Side-chain swaps in a minibinder for dUTP diphosphatase

The target is dUTP diphosphatase from Bacillota: MQLKIKRLTQTAKLPERAFPTEAGLDVFTDEEIMIESNQTVAISTGIALEIPDGYYGRLKGRSGLTLKSPLRVLEGTIDSSYRGEVKVMAEVKKDCTYHVPKGAKIAQLIIQPLPYFEVVEVDELSQTDRGENGFGSTGV

The starting binder is: QELVVQLGNRRVYLDPEKNQLMLIWEGPKMTPEERALYLRAAAAMRRGDKAEALRLIEEFAAVVEANQ

The predicted pose of the binder on its target:
Amino acid sequence: MQLKIKRLTQTAKLPERAFPTEAGLDVFTDEEIMIESNQTVAISTGIALEIPDGYYGRLKGRSGLTLKSPLRVLEGTIDSSYRGEVKVMAEVKKDCTYHVPKGAKIAQLIIQPLPYFEVVEVDELSQTDRGENGFGSTGV
Amino acid sequence: QELVVQLGNRRVYLDPEKNQLMLIWEGPKMTPEERALYLRAAAAMRRGDKAEALRLIEEFAAVVEANQ
């Protein structure tokens, strides 16, 4: 399976995995920005993705950076049909400022399977019961 | 990454491999002078002018300290 990535600028960095066992790909900014309290910003990455059908992308913060800085990355989802620039939504803690240099590693991208299902309203749910024989509905 | 300024909860880091500065600022909003000095230092560092960047960071730190 391939994750196709288009660079939208000459300076954009491709997402990468530092170790093969990591759940996410490192995501880098393609802009320098000063983030202050009481604002939410959409940080440019300079990349667009082609996520395979049956998957979606999650953008989330990096735990180490969250622990060591006032930066708070807001989780985002990327649909497989989205071809626009990937942007990282972020803000900072109250009474803080954080400088994000261009090319900084600020988030991670996780590609996950997207299960298909039909949403169906029912009056009853199945009963789960340890040690009971037979079938039933929840709450009946 | 190397810590090059620490004034209480205000920190500046240098990444020598990327020739970049990073700022973590906790406290009252930076003054226009403080902000301008830091941004000039960050720009100098990106151009590879490390000597100018460090000089501007020293000036930045002095201004921050004087304003406390």

All structures and binding outcomes here are computed, not measured.

Problem: Does swapping binder methionine 22 to valine enhance predicted affinity over the starting design?

Solution: No, it is comparable, so Met22 stays. Methionine on this strand rests against target Tyr98. Valine keeps that contact and adds Pro101, so a smaller hydrophobic side chain seems sufficient.

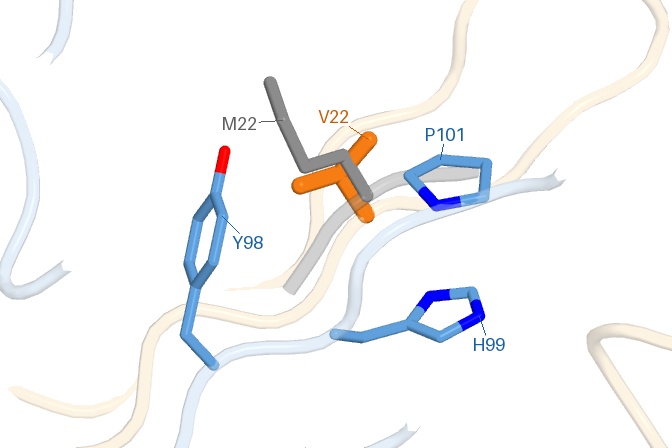
Methionine 22 to valine near target Tyr98 and Pro101, with the old side chain gray, the new one orange and the target blue. These views use one predicted model apiece and draw its polar contacts as dashes; only those that persist from model to model count as bonds in the text.

Problem: Is modelled complex formation favoured or disfavoured by swapping binder methionine 22 to tyrosine?

Solution: Disfavoured, and the swap is dropped. No reliable binding arrangement emerges. Since methionine and valine both fit beside target Tyr98, a rigid ring may be too bulky.

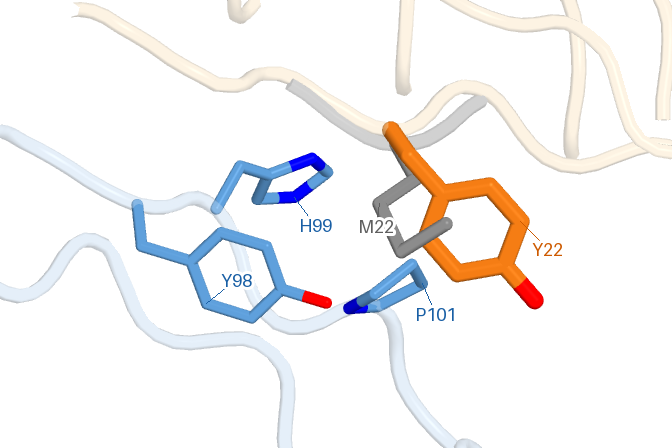
Methionine 22 to tyrosine near target Tyr98 and Pro101.

Problem: Is changing binder leucine 23 to asparagine and isoleucine 24 to valine predicted to improve on the running best?

Solution: No, it is a step backward, and both are discarded. Leu23 touches target Met34 and pairs its backbone with His99, while Ile24 meets Ser69, Pro70 and Tyr98. The variant's placement is uncertain, and either swap could weaken this strand's packing.

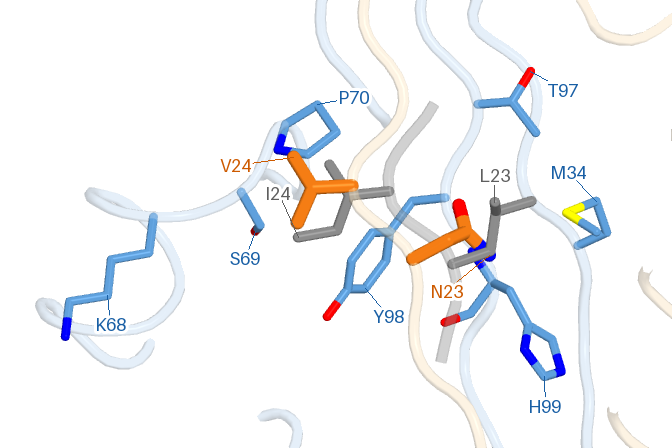
Leucine 23 to asparagine and isoleucine 24 to valine near target Pro70, Tyr98 and His99.

Problem: With binder leucine 21 to histidine and arginine 35 to leucine, is the variant a weaker or stronger predicted partner?

Solution: Weaker, with no dependable docking, so neither is kept. Strand residue Leu21 only grazes target His99 and Pro101, while helical Arg35 touches Met34 and forms a salt bridge with Glu36. Leucine cannot supply that charge, but the swaps' effects are inseparable.

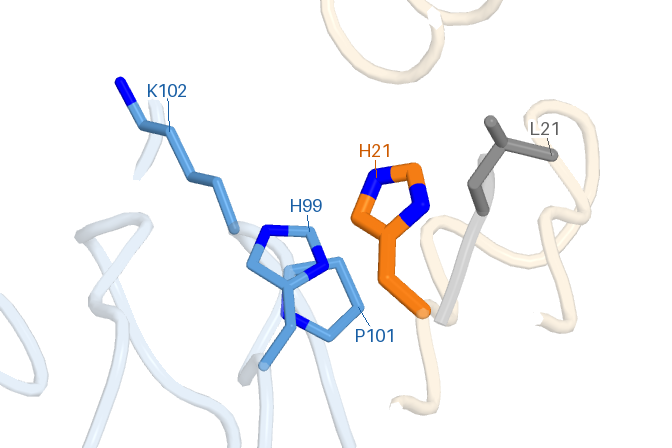
Leucine 21 to histidine near target His99 and Pro101, overlaid on the earlier design's pose.

Problem: What does swapping binder methionine 30 to glutamate do to predicted affinity?

Solution: It lowers it, so Met30 stays. This loop residue lies against target Met34, and the variant finds no convincing fit. A charge probably suits that greasy neighbour poorly.

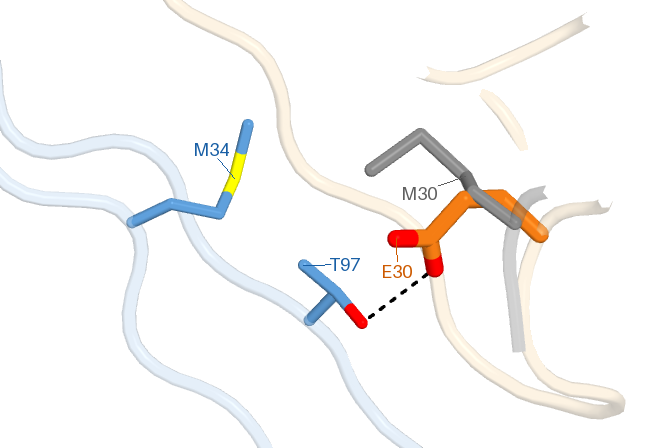
Methionine 30 to glutamate near target Met34 and Thr97.

Problem: Is binder lysine 29 to arginine tolerated without loss of predicted affinity?

Solution: Yes, with little change, and Lys29 stays. Both positive side chains form a salt bridge from this loop to target Glu36. Arginine also leans against it, without evident benefit.

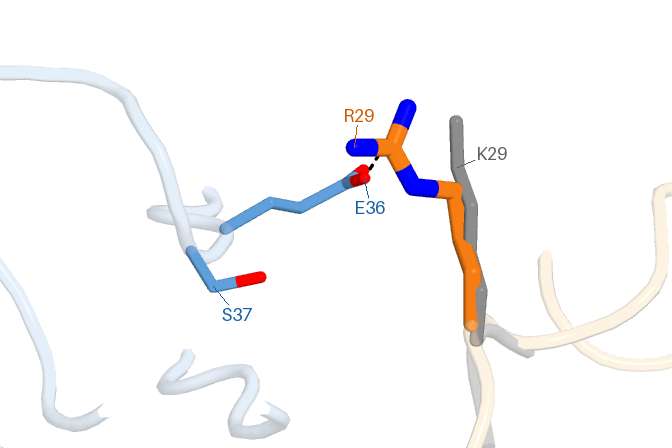
Lysine 29 to arginine near target Glu36.

Problem: Does swapping binder alanine 42 to leucine enhance predicted affinity over the running best?

Solution: Yes, greatly, and this becomes the running best. From the helix, alanine scarcely reaches target Glu32 and His99. Leucine presses against His99, plausibly filling a gap.

Elsewhere, binder Arg11 gains a hydrogen bond to the target's Lys68 backbone, Met22 reaches target Val100, and Glu26 reaches target Pro70. Binder Gln20, Leu23 and Ile24 lose their respective contacts with target Lys102, Met34 and Pro70.

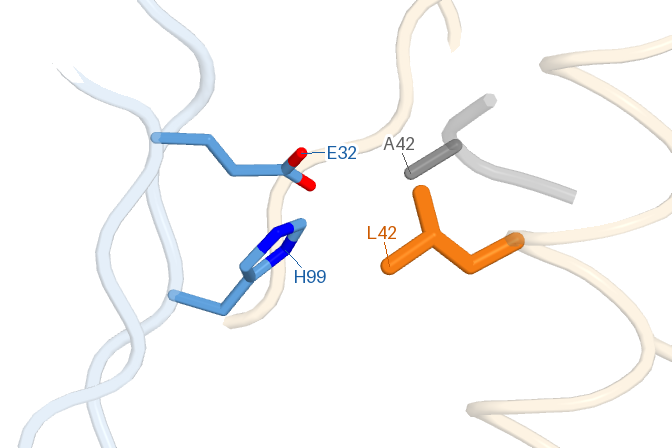
Alanine 42 to leucine near target Glu32 and His99.

Problem: Is modelled complex formation favoured or disfavoured by swapping binder tyrosine 38 to tryptophan?

Solution: Strongly disfavoured, so Tyr38 stays. This helical tyrosine lies against target Met34 and His99 and hydrogen-bonds to the latter. Tryptophan gives no trustworthy complex, perhaps because it is wider and lacks the hydroxyl.

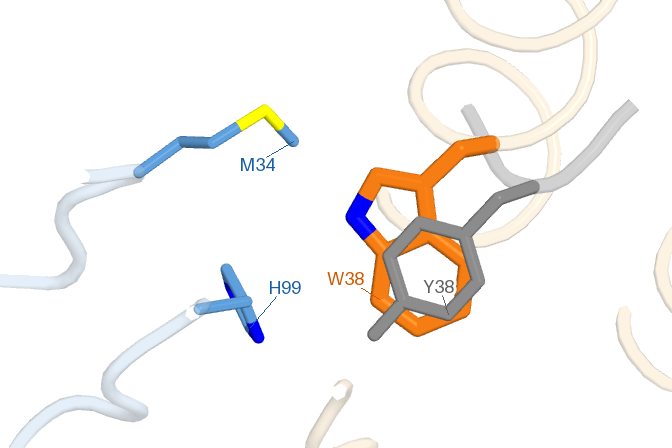
Tyrosine 38 to tryptophan near target Met34 and His99.

Problem: Is swapping binder glutamate 26 to tyrosine predicted to improve on the running best?

Solution: Yes, an improvement, and it is carried forward. Glutamate in this loop touches target Pro70 and Cys96 and forms a salt bridge with Lys93. Tyrosine gives up the bridge, lies against Ser69, Pro70 and Cys96, and hydrogen-bonds to Ser69's backbone. A ring seems to suit this uncharged patch, although binder Met22 loses touch with target Tyr98.

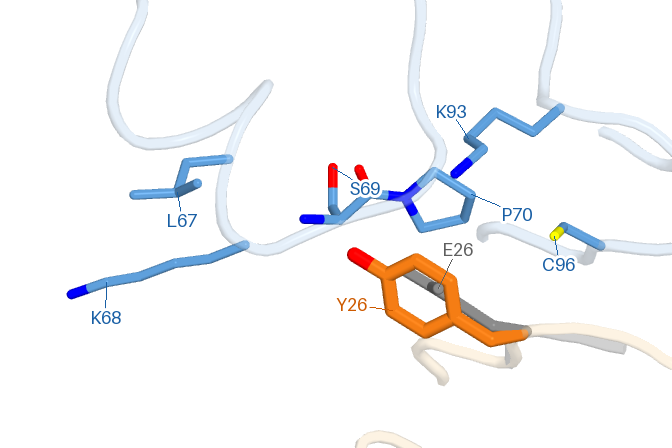
Glutamate 26 to tyrosine near target Ser69, Pro70, Lys93 and Cys96.

Problem: With binder arginine 11 to lysine, is the variant a weaker or stronger predicted partner?

Solution: Apparently neither, so Arg11 stays. Arginine on this strand hydrogen-bonds to the backbone of target Lys68, whereas lysine makes no lasting contact. That bond seems dispensable.

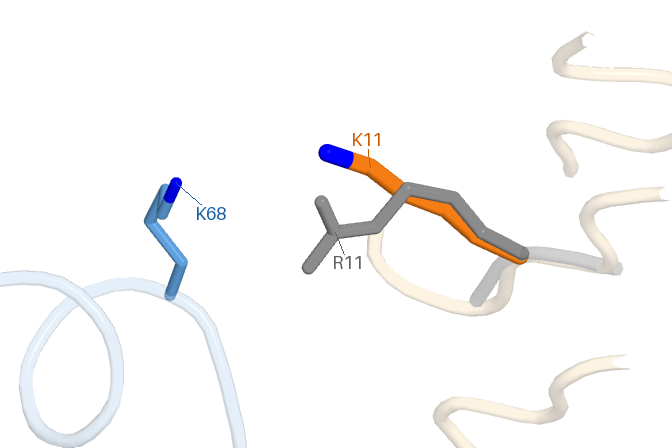
Arginine 11 to lysine near target Lys68.

Problem: What does swapping binder leucine 23 to asparagine alone do to predicted affinity?

Solution: It lowers it sharply, so Leu23 stays. Leucine now rests on target Thr97 while its backbone pairs with His99, and asparagine leaves the docking unresolved. It could in principle make the same backbone bond, which suggests that hydrophobic packing or strand stability matters.

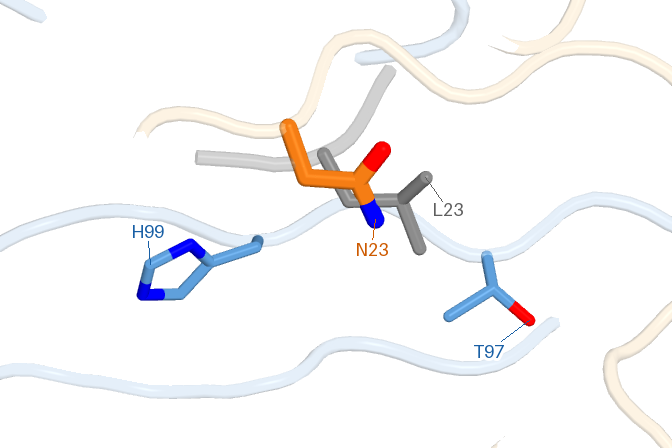
Leucine 23 to asparagine near target Thr97 and His99.

Problem: Are binder isoleucine 24 to leucine and tyrosine 38 to glutamate tolerated together without loss of predicted affinity?

Solution: No, the predicted loss is large, and both are dropped. Ile24 lies against target Ser69 and Tyr98, and Tyr38 touches and hydrogen-bonds to His99. No credible complex forms in the model. Leucine favours strands less and glutamate lacks a ring, so either could be responsible.

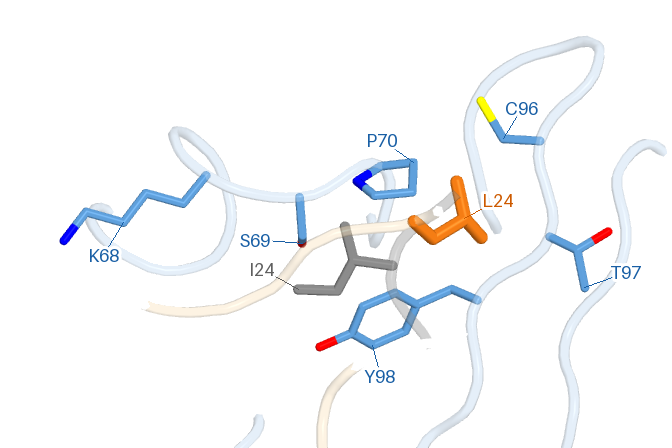
Isoleucine 24 to leucine near target Ser69 and Tyr98.

Problem: Does changing binder asparagine 9 to arginine and tyrosine 26 to tryptophan enhance predicted affinity over the running best?

Solution: Yes, and both are carried forward. Loop residue Asn9 has no stable contact, whereas the longer arginine hydrogen-bonds to target Leu67's backbone. Trp26 still covers target Ser69, Pro70 and Cys96, without tyrosine's hydrogen bond. Binder Met22 regains target Tyr98, and binder Arg11 releases target Lys68. Neither swap can be credited alone.

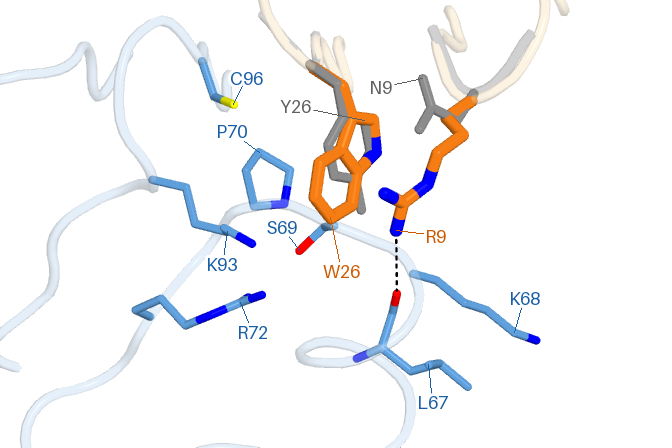
Asparagine 9 to arginine and tyrosine 26 to tryptophan near target Leu67, Ser69, Pro70 and Cys96.

Problem: Is modelled complex formation favoured or disfavoured by swapping binder tryptophan 25 to asparagine?

Solution: Strongly disfavoured, so Trp25 stays. It lies against target Thr97 and pairs backbones with it, while the variant cannot be placed reliably. The large ring may brace that strand pairing.

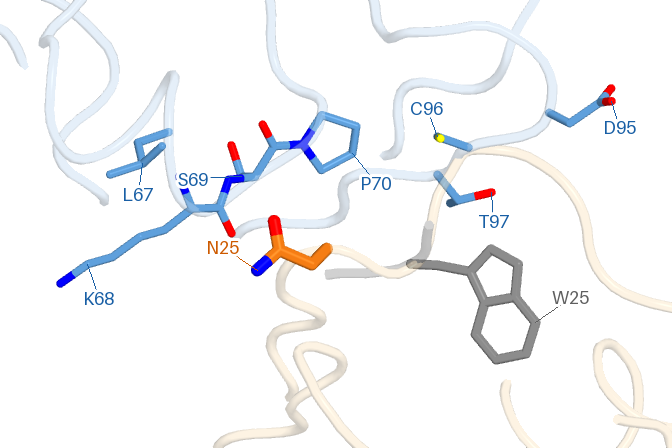
Tryptophan 25 to asparagine near target Thr97, overlaid on the earlier design's pose.

Problem: Is swapping binder tyrosine 38 to histidine predicted to improve on the running best?

Solution: No, it is a step backward, and Tyr38 stays. Both rings touch and hydrogen-bond to target His99, so the contacts do not explain the difference.

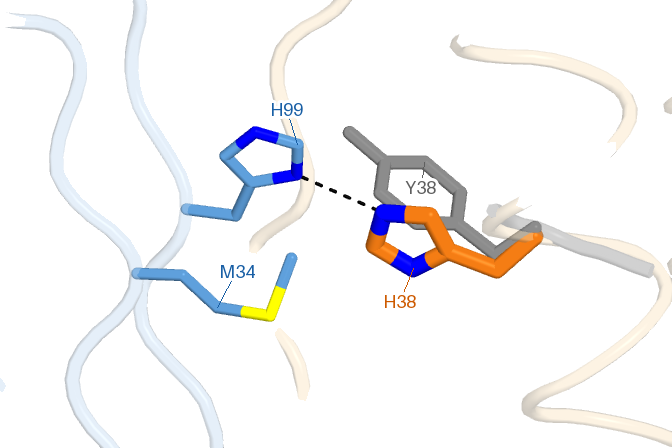
Tyrosine 38 to histidine near target Met34 and His99.

Problem: With binder lysine 18 to arginine, is the variant a weaker or stronger predicted partner?

Solution: Apparently neither, so Lys18 stays. Neither side chain in this loop engages the target consistently.

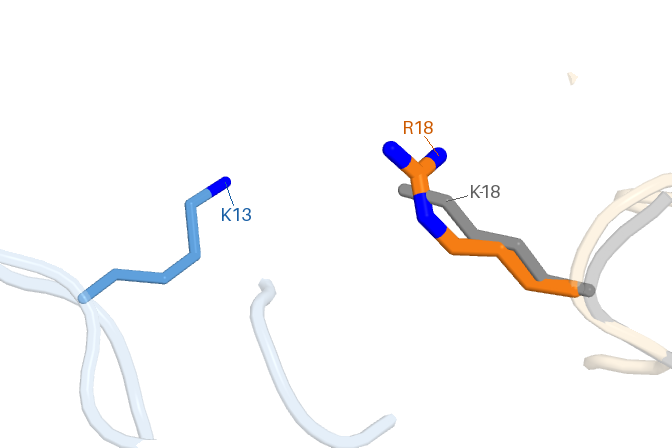
Lysine 18 to arginine, with target Lys13 drawn.

The best design overall carries Arg9, Trp26 and Leu42, and is predicted to bind far better than the start, with a confidently modelled interface: QELVVQLGRRRVYLDPEKNQLMLIWWGPKMTPEERALYLRALAAMRRGDKAEALRLIEEFAAVVEANQ

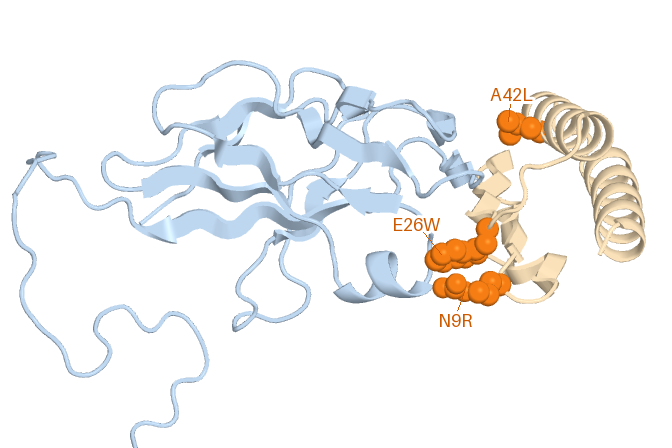
The final complex, with the target pale blue, the binder pale orange and the changed side chains as orange spheres.

The predictions favour a binder strand that pairs with target Thr97 and His99, carrying hydrophobic Leu23, Ile24 and Trp25, with methionine or valine at 22. They favour an aromatic ring at binder position 26 over target Ser69, Pro70 and Cys96, and binder Tyr38 and Leu42 against target His99. Binder Arg9 reaches the target's Leu67 backbone, and binder Arg35 and Arg46 pair with target Glu36 and Glu32, though none of these arginines is tested alone.

They disfavour tyrosine at binder position 22, asparagine at 23 or 25, glutamate at 30, and tryptophan or histidine at 38. Exchanging lysine and arginine at 11, 18 or 29 makes little predicted difference.